The target is a phage tail assembly protein from Nitrobacteraceae.

Target sequence: MTGPVMEVQLTQPVNIDGVAYDKLAVASLDAIARFNTAGPERVLLSMSRVFGVPRRVIRHLTNEDTQRAGDLIVQFLNDAARASRQFEI

Starting nanobody, numbered sequentially along the chain: QVQLQESGGGLVQTGGSLRLSCKASGRGYTIGIMAWSRQAPGKQREFVASINMARDTTYYSGSVKGRFTVSRDNAKETVYLQMNDLKPEDSAVYYCAAFATRRVGGPLQLSLYWGRGTQVTVSS

Structure prediction before any mutation:
Amino acid sequence: MTGPVMEVQLTQPVNIDGVAYDKLAVASLDAIARFNTAGPERVLLSMSRVFGVPRRVIRHLTNEDTQRAGDLIVQFLNDAARASRQFEI
Amino acid sequence: QVQLQESGGGLVQTGGSLRLSCKASGRGYTIGIMAWSRQAPGKQREFVASINMARDTTYYSGSVKGRFTVSRDNAKETVYLQMNDLKPEDSAVYYCAAFATRRVGGPLQLSLYWGRGTQVTVSS
């Protein structure tokens, strides 16, 4: 399977402060590694940092787009933690 | 500890190509994903590309898709970033990163390790 870009096309674009957001793209690996699931505000902040967008953009996503963005992050973390056929050092 | 050492950076003209390498070393860890990020002066470090070491699937940022290719060498602990059709906006320090877990028993513990970086400068 060819590897797509690390981004999610939004089904409902978000306009915040005159800026239109039609996709979310991963901007920070540090933010993925430090993703904090200890409550809704910490999840929102973590997603903001992963995608490099203001928190209000994350807050205004539809539930569907929020889940699609979260699934990308979860898949990345699950793949990073999986041990099968991993290159070993 | 996982140690990452990048090499292959340098000065290249617009439209040129460059291949970066990242060698991973250390004991007691399994690497699930290796990735490249970059940081230009005055900007935050941004994701460039990654490879899932278990499935050999690759991911690219939109800004580099179609121009950059990440690959691995099964005989060595090395991943590569082939950068083609380079542009001045690609100028940055490029960092290798590894998501690694502890190989021996106990709870699964995921860690992110970074290399020291290698400078890529694309002249117009």

All structures and binding effects here come from predicted complexes and the scores of their interfaces, not from measurements.

## M34V in CDR1

The nanobody's Met34 rests against the target's Phe87. What happens when M34V puts a shorter, branched side chain there?

The mutant ranks worse than the starting design. It cannot be placed on the target with confidence, so its contacts are unknown, but valine may lack the reach that brings methionine to the aromatic ring.

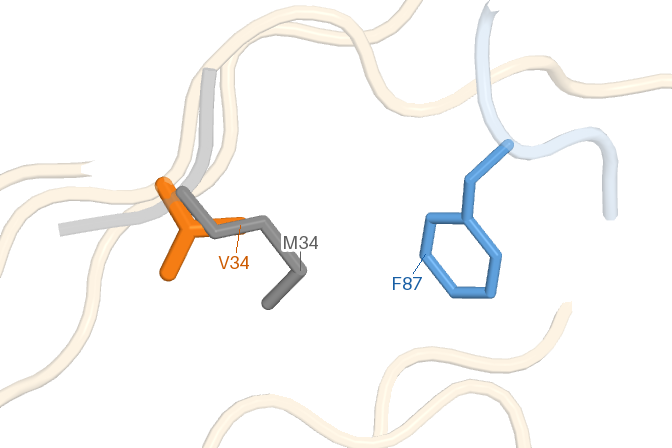
M34V laid onto the starting design's pose near the target's Phe87, with the old side chain in gray, the new one in orange and the target in blue. These views use one predicted model apiece and draw its polar contacts as dashes; the discussion ignores those that don't recur across predictions.

## G32W in CDR1

Gly32 of the binder just grazes the target's Asp79, Ala80 and Arg82. How does G32W, which introduces the largest side chain, fare?

This replacement is predicted to impair binding. No reliable binding geometry emerges. One plausible reading is that the loop runs too close to the target's helix to accommodate an indole ring.

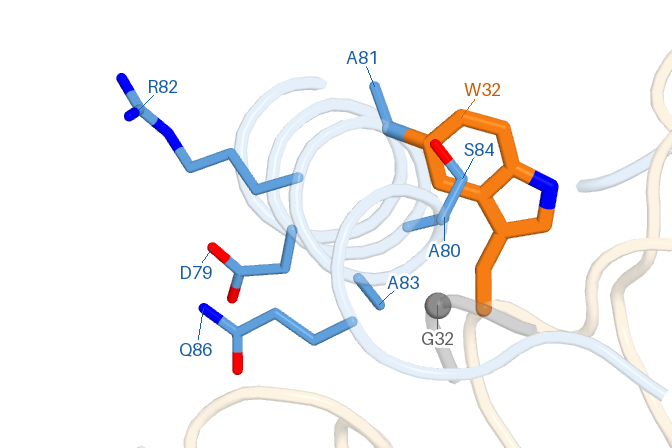
G32W beside the target's Asp79 to Ala81, Arg82, Ala83, Ser84 and Gln86.

## A54E in CDR2

The binder's Ala54 makes slight contact with Ser84 and Arg85 of the target. What does a negative charge, added by A54E, do here?

It is predicted to diminish binding, and the arrangement of the complex becomes uncertain. Glutamate can pair with arginine, but proximity does not guarantee a salt bridge. The longer, charged side chain may be hard to fit or to keep hydrated at this spot.

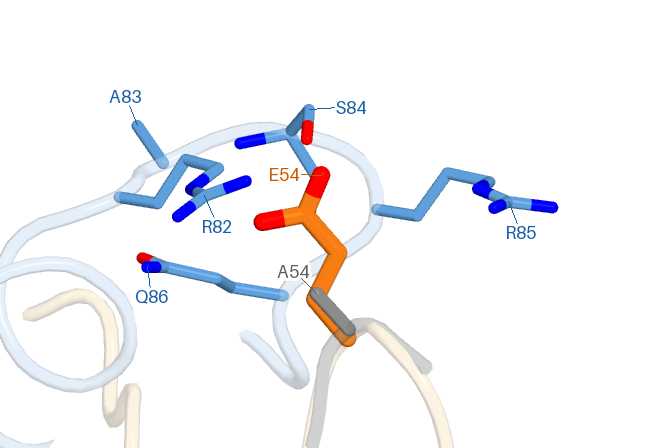
A54E laid onto the starting design's pose, with the target's Arg82, Ala83, Ser84, Arg85 and Gln86.

## G32S in CDR1

G32S gives the binder's Gly32, which skims the target's Asp79, Ala80 and Arg82, a small polar side chain. How does serine compare with glycine?

Serine is inferior by the score, and the mutant has no dependable placement on the target. Even a small side chain may crowd the helix, or the loop may need a backbone conformation that comes easily only to glycine.

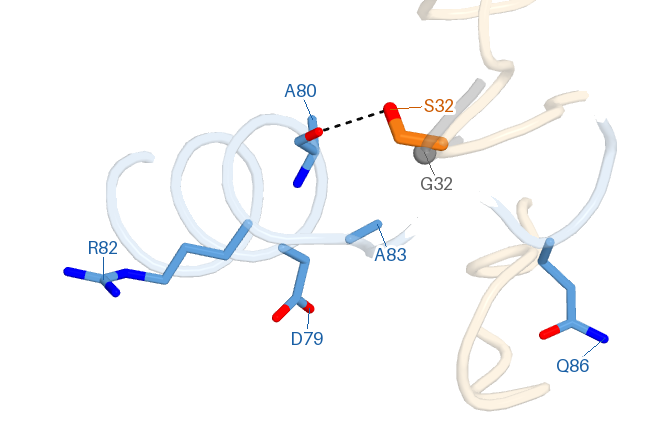
G32S with the target's Asp79, Ala80, Arg82, Ala83 and Gln86.

## G32V in CDR1

What if the same binder glycine, lightly touching the target's Asp79, Ala80 and Arg82, becomes a compact hydrophobic residue through G32V?

The replacement is predicted to be damaging, so the starting design remains the current lead. Again the complex is too uncertain to read contacts from. With aromatic, polar and aliphatic side chains all losing, space or backbone shape seems more important than side-chain chemistry.

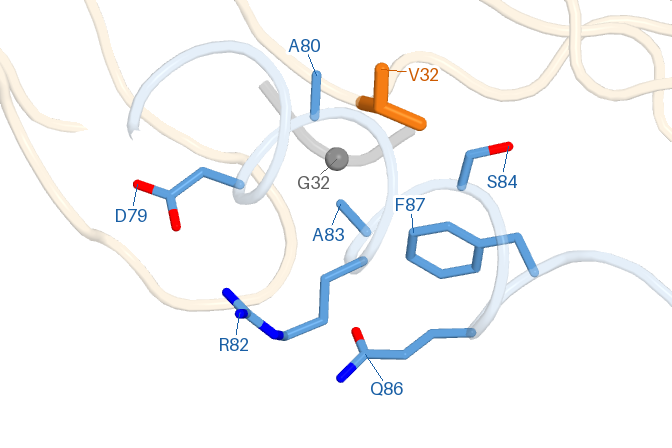
G32V among target residues including Asp79, Ala80, Ala83, Ser84 and Phe87.

## L110I in CDR3

The binder's Leu110 lies against the target's Ala80. Does it matter if L110I moves the side chain's branch one carbon closer to the backbone?

The change is predicted to boost binding greatly, and this mutant becomes the current lead. Ile110 touches the target's Leu77 and Ala81 as well as Ala80. Elsewhere, the binder's Ala54, Arg55 and Asn74 gain contacts with the target's Asp79, Gln75 and Phe87, respectively. The benefit may come from a better seating of the whole nanobody as much as from local hydrophobic packing.

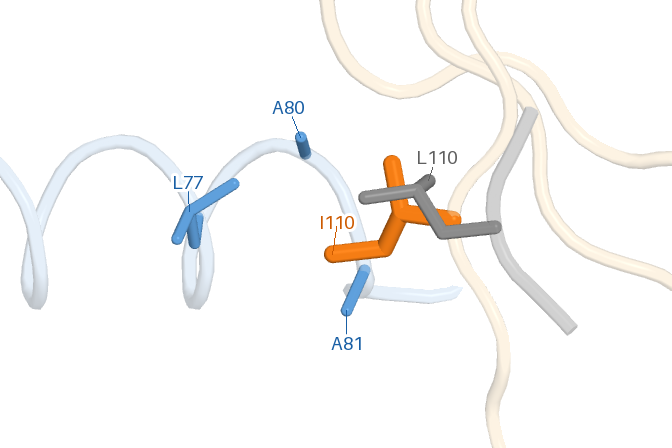
L110I against the target's Leu77, Ala80 and Ala81.

## M53I in CDR2

In the current lead, Met53 leans on the target's Phe87. How does M53I, a switch to a stiffer hydrophobic side chain, turn out?

It ranks worse, and methionine stays. Ile53 still meets Phe87 and adds the target's Ser84, but the binder's Asn74 loses its contact with Phe87. A flexible, unbranched chain may fit around this ring more comfortably.

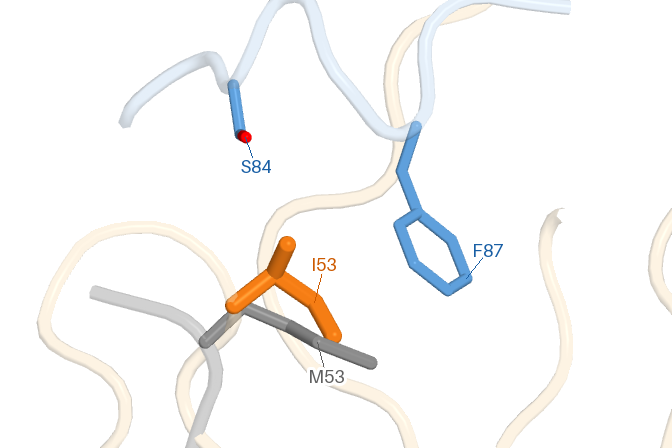
M53I next to the target's Ser84 and Phe87.

## T30G in CDR1

Thr30 of the binder sits against the target's Ala83 and Glu88. What follows when T30G removes its side chain?

The replacement is predicted to improve binding and joins L110I in the current lead. Gly30 only brushes the target's Ser84, Phe87 and Glu88. The binder's Phe47 gains packing and a backbone hydrogen bond with the target's Ala27, and its Ala54 reaches the target's Gln86. In exchange, the binder's Val2, Ile31 and Ile33 lose packing with the target's Ile89, Phe87 and Asp79, respectively. Glycine perhaps gives the two chains room to settle into a better overall fit.

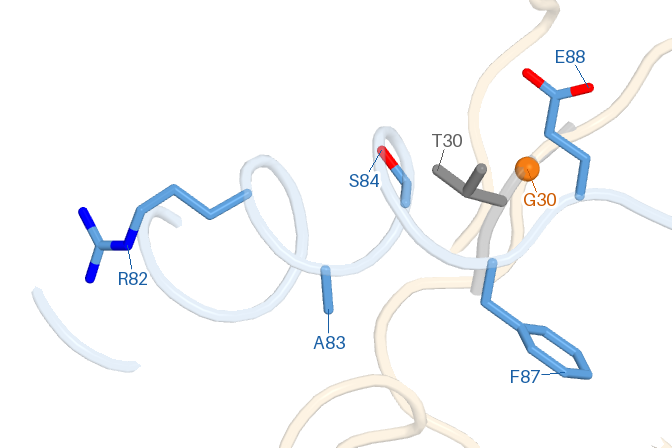
T30G with the target's Arg82, Ala83, Ser84, Phe87 and Glu88.

## Y29F in CDR1

The binder's Tyr29 holds the target's terminal Ile89 through both packing and a backbone hydrogen bond. What is the effect of Y29F, which removes just the hydroxyl?

This mutant ranks far worse. Phe29 keeps the backbone bond but loses the packing. The binder's Phe47, Tyr59 and Arg103 also lose packing with the target's Ala27, Val5 and Arg85, respectively, while its Tyr60 picks up the target's Gly3. The hydroxyl may help position the loop, although no specific contact explains its importance.

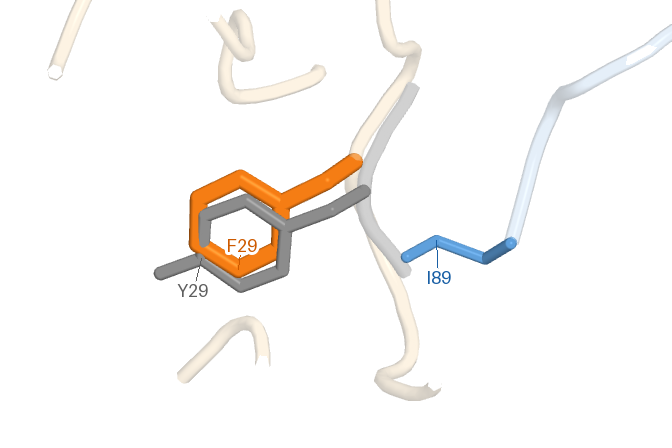
Y29F beside the target's Ile89.

## V104R in CDR3

Val104 of the binder has no lasting contact with the target. Does V104R, which makes it long and positively charged, change anything?

Arginine is superior by the score, so the current lead now carries V104R alongside T30G and L110I. Arg104 has no consistent target partner either, and its neighbor Arg103 loses contact with the target's Arg85. The contacts do not explain the gain.

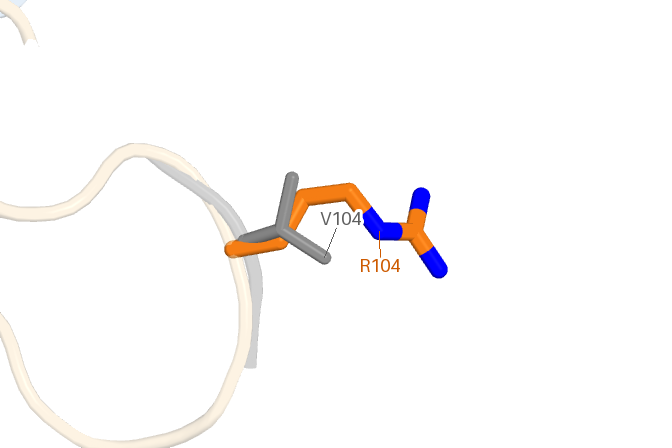
V104R, with no target residue close enough to be drawn.

## R102T in CDR3

The binder's Arg102 also lacks a regular partner on the target. How does the mutant fare when R102T makes it small and neutral?

It ranks about the same, and the current lead keeps arginine. Thr102 forms no steady contact. The binder's Pro107 now meets the target's Leu77, Asn78 and Ala81, while the binder's Thr101 gives up its hydrogen bond and packing with the target's Ser84. These changes may roughly cancel.

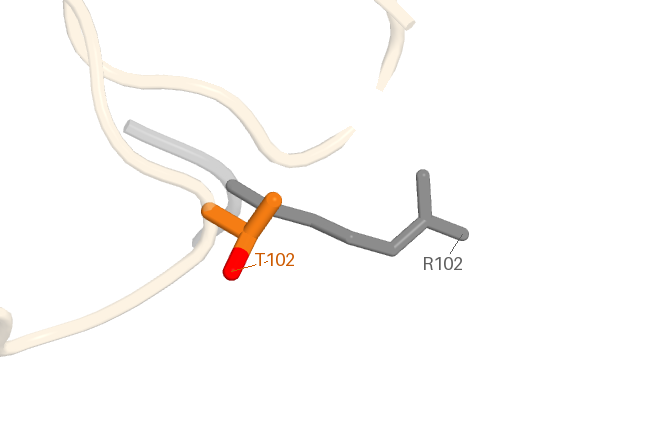
R102T, with no target residue near enough to appear.

## L108P in CDR3

Leu108 of the binder makes glancing contact with the target's Ala81 and Arg85. What comes of constraining its backbone with L108P?

Proline is predicted to be tolerated, with no real change in rank, and is not carried forward. Pro108 has no persistent target contact, which suggests that leucine's light touch contributes little.

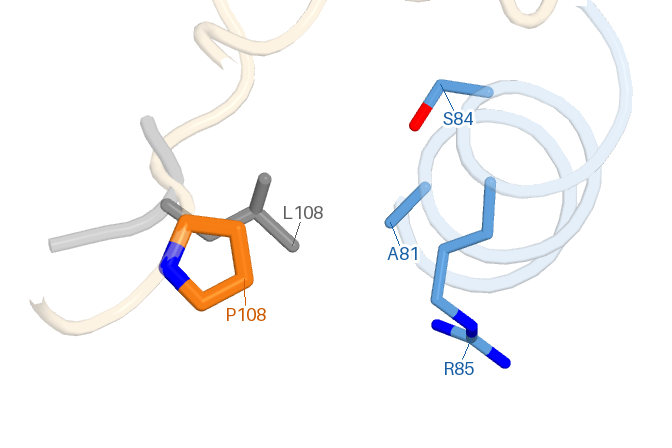
L108P near the target's Ala81, Ser84 and Arg85.

## G32S alongside Gly30

In the current lead, Gly32 lies at the edge of contact with the target's Ala80, Ala83 and Ser84. How does G32S behave in this altered setting?

It is predicted to diminish binding sharply, and no trustworthy arrangement of the complex appears. The accumulated replacements, including a second glycine nearby, apparently do not relieve the need for glycine here.

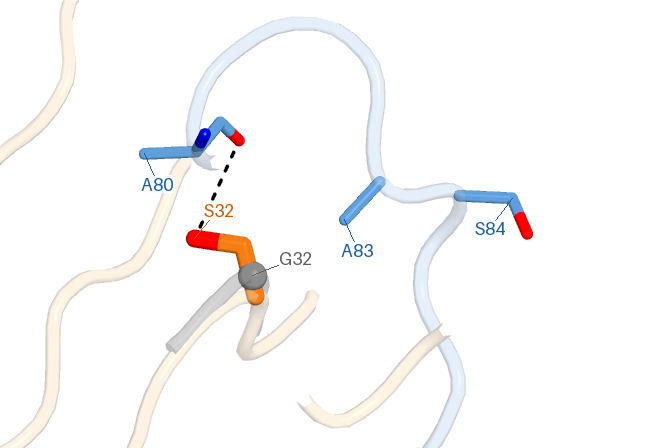
G32S with the target's Ala80, Ala83 and Ser84.

## G32F in CDR1

The target's Ala80, Ala83 and Ser84, which the binder's Gly32 skims, all have small side chains. What happens when G32F presents them with a flat aromatic ring?

The mutant is far inferior by the score. Phe32 does contact the target's Phe76, Asp79, Ala80 and Ala83, but the nanobody shifts. Its Asn52 and Tyr59 gain hydrogen bonds to the target's Asp79 and Glu7, while its Tyr29 and Ile31 lose their backbone bonds to the target's Ile89 and Phe87. The ring seems to make room for itself at the cost of CDR1's grip on the target's tail.

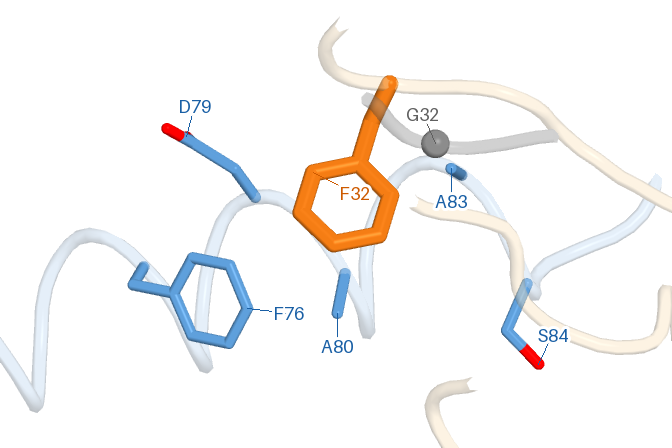
G32F with the target's Phe76, Asp79, Ala80, Ala83 and Ser84.

## L108Y in CDR3

What does L108Y do by placing a larger, aromatic residue where the binder's Leu108 grazes the target's Ala81 and Arg85?

The score is essentially unchanged, and leucine stays. Tyr108 finds no stable partner on the target. Since residues as different as proline and tyrosine are both tolerated, this position is probably peripheral.

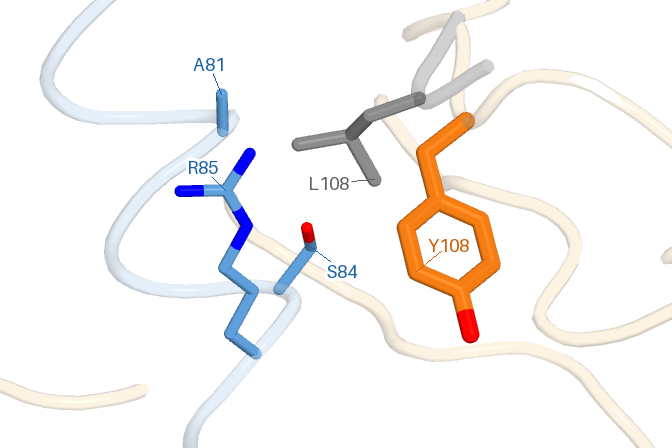
L108Y near the target's Ala81, Ser84 and Arg85.

## G30S in CDR1

The binder's Gly30 lightly touches the target's Ser84, Phe87 and Glu88. How does restoring a small side chain with G30S play out?

It is predicted to impair binding severely. Ser30 contacts the target's Ala83, as threonine does in the starting design, and the binder's Met34 gains contact with the target's Phe87. However, the binder's Ala54 loses the target's Gln86, and its Thr101 loses the target's Ser84. A side chain at position 30 may prop the loop against Ala83 in a less favorable position.

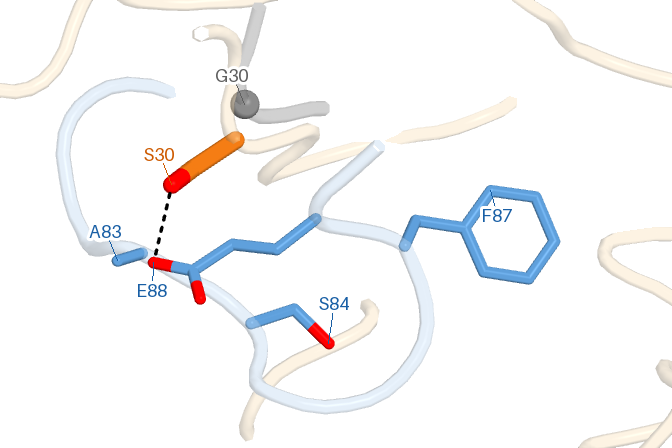
G30S with the target's Ala83, Ser84, Phe87 and Glu88.

## I110L in CDR3

Ile110 of the current lead rests on the target's Ala80 and Ala81. What happens when I110L brings back the original leucine?

The reversal is predicted to be tolerated, ranking about level, and isoleucine is kept. Leu110 now touches the target's Leu77 as well as Ala80. Isoleucine's large earlier advantage thus appears to depend on context: with T30G and V104R present, either isomer serves.

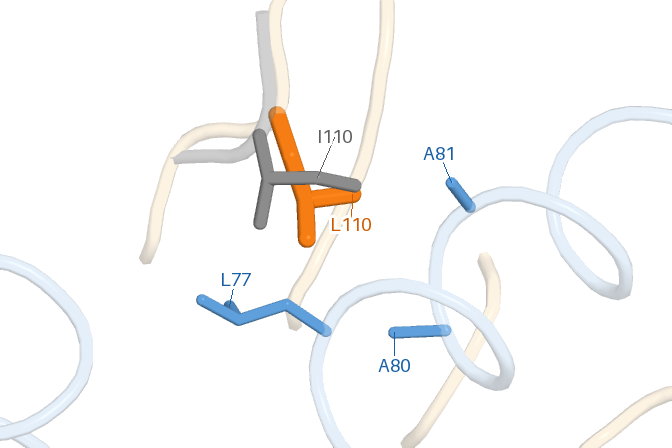
I110L against the target's Leu77, Ala80 and Ala81.

## M53L in CDR2

The binder's Met53 contacts the ring of the target's Phe87. How does M53L, with a branched side chain of similar size, compare?

Leucine ranks worse. It keeps the Phe87 contact, but the binder's Arg55 ends up near the target's Arg82, where the positive charges may repel. As both leucine and isoleucine fall short, methionine's shape probably matters beyond its hydrophobicity.

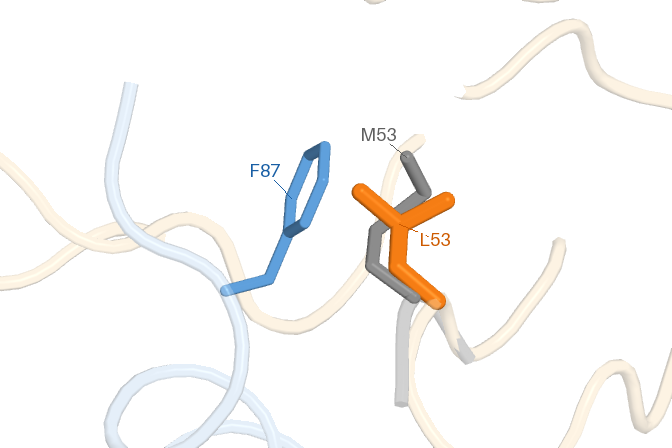
M53L beside the target's Phe87.

## F99V in CDR3

Phe99 of the binder nestles among the target's Leu29, Ala33 and Phe76. What is the result of F99V, which keeps it hydrophobic but makes it smaller?

The replacement is predicted to be highly damaging, and the mutant cannot be confidently positioned on the target. Phenylalanine bridges two helical segments here, and valine is likely too short to fill the space between them.

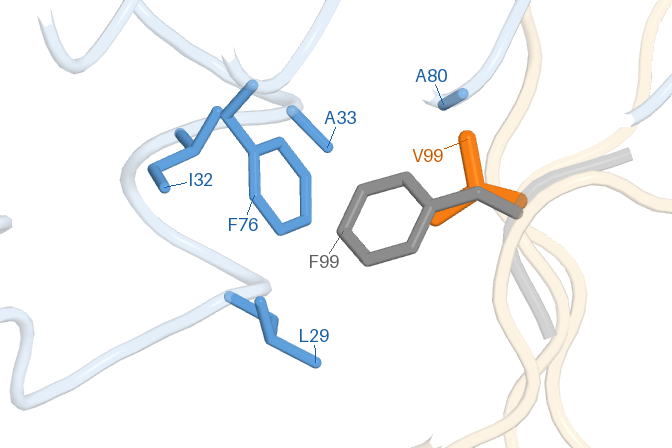
F99V with the target's Leu29, Ile32, Ala33, Phe76 and Ala80.

## The final design and what the target wants

The best design carries T30G, V104R and L110I, and ranks far better than the starting nanobody, with a confidently predicted interface.

Final sequence: QVQLQESGGGLVQTGGSLRLSCKASGRGYGIGIMAWSRQAPGKQREFVASINMARDTTYYSGSVKGRFTVSRDNAKETVYLQMNDLKPEDSAVYYCAAFATRRRGGPLQISLYWGRGTQVTVSS

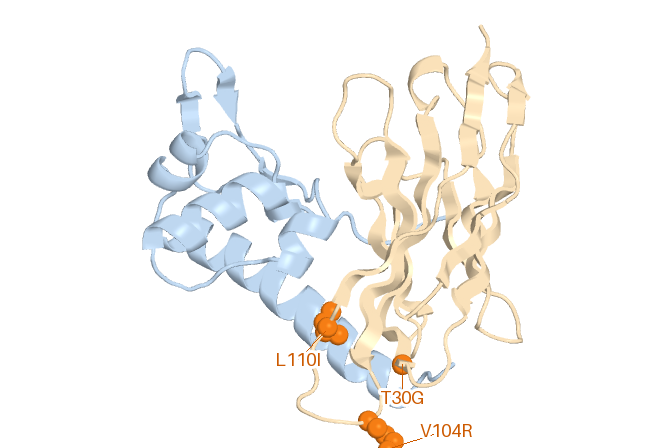
The whole final complex, with the target in pale blue, the binder in pale orange and the side chains that differ from the start as orange spheres.

The predictions favor a binder that covers the target's helices with hydrophobic side chains. A large ring at binder position 99 suits the patch of Leu29, Ala33 and Phe76, and either isoleucine or leucine at 110 covers the target's Ala80 in the final setting. The binder's Ile33, Phe47, Tyr59, Leu112 and Trp114 extend the modelled interface, though none is tested by replacement.

They also favor a close backbone fit to the target's tail, where the binder's Gly28, Tyr29 and Ile31 hydrogen-bond to Ile89 or Phe87. Glycine is preferred at binder positions 30 and 32, tyrosine at 29, and methionine at 34 and 53. Polar support comes from the binder's Thr101, hydrogen-bonded to the target's Ser84, and Arg103, in a salt bridge with the target's Glu88. Arginine outranks valine at 104 for unclear reasons, while 102 and 108 accept the changes tried.

The changes to avoid, according to these predictions, are adding side chains at 30 or 32, removing the hydroxyl at 29, exchanging either interface methionine for a branched residue, placing glutamate at 54 and shrinking the ring at 99.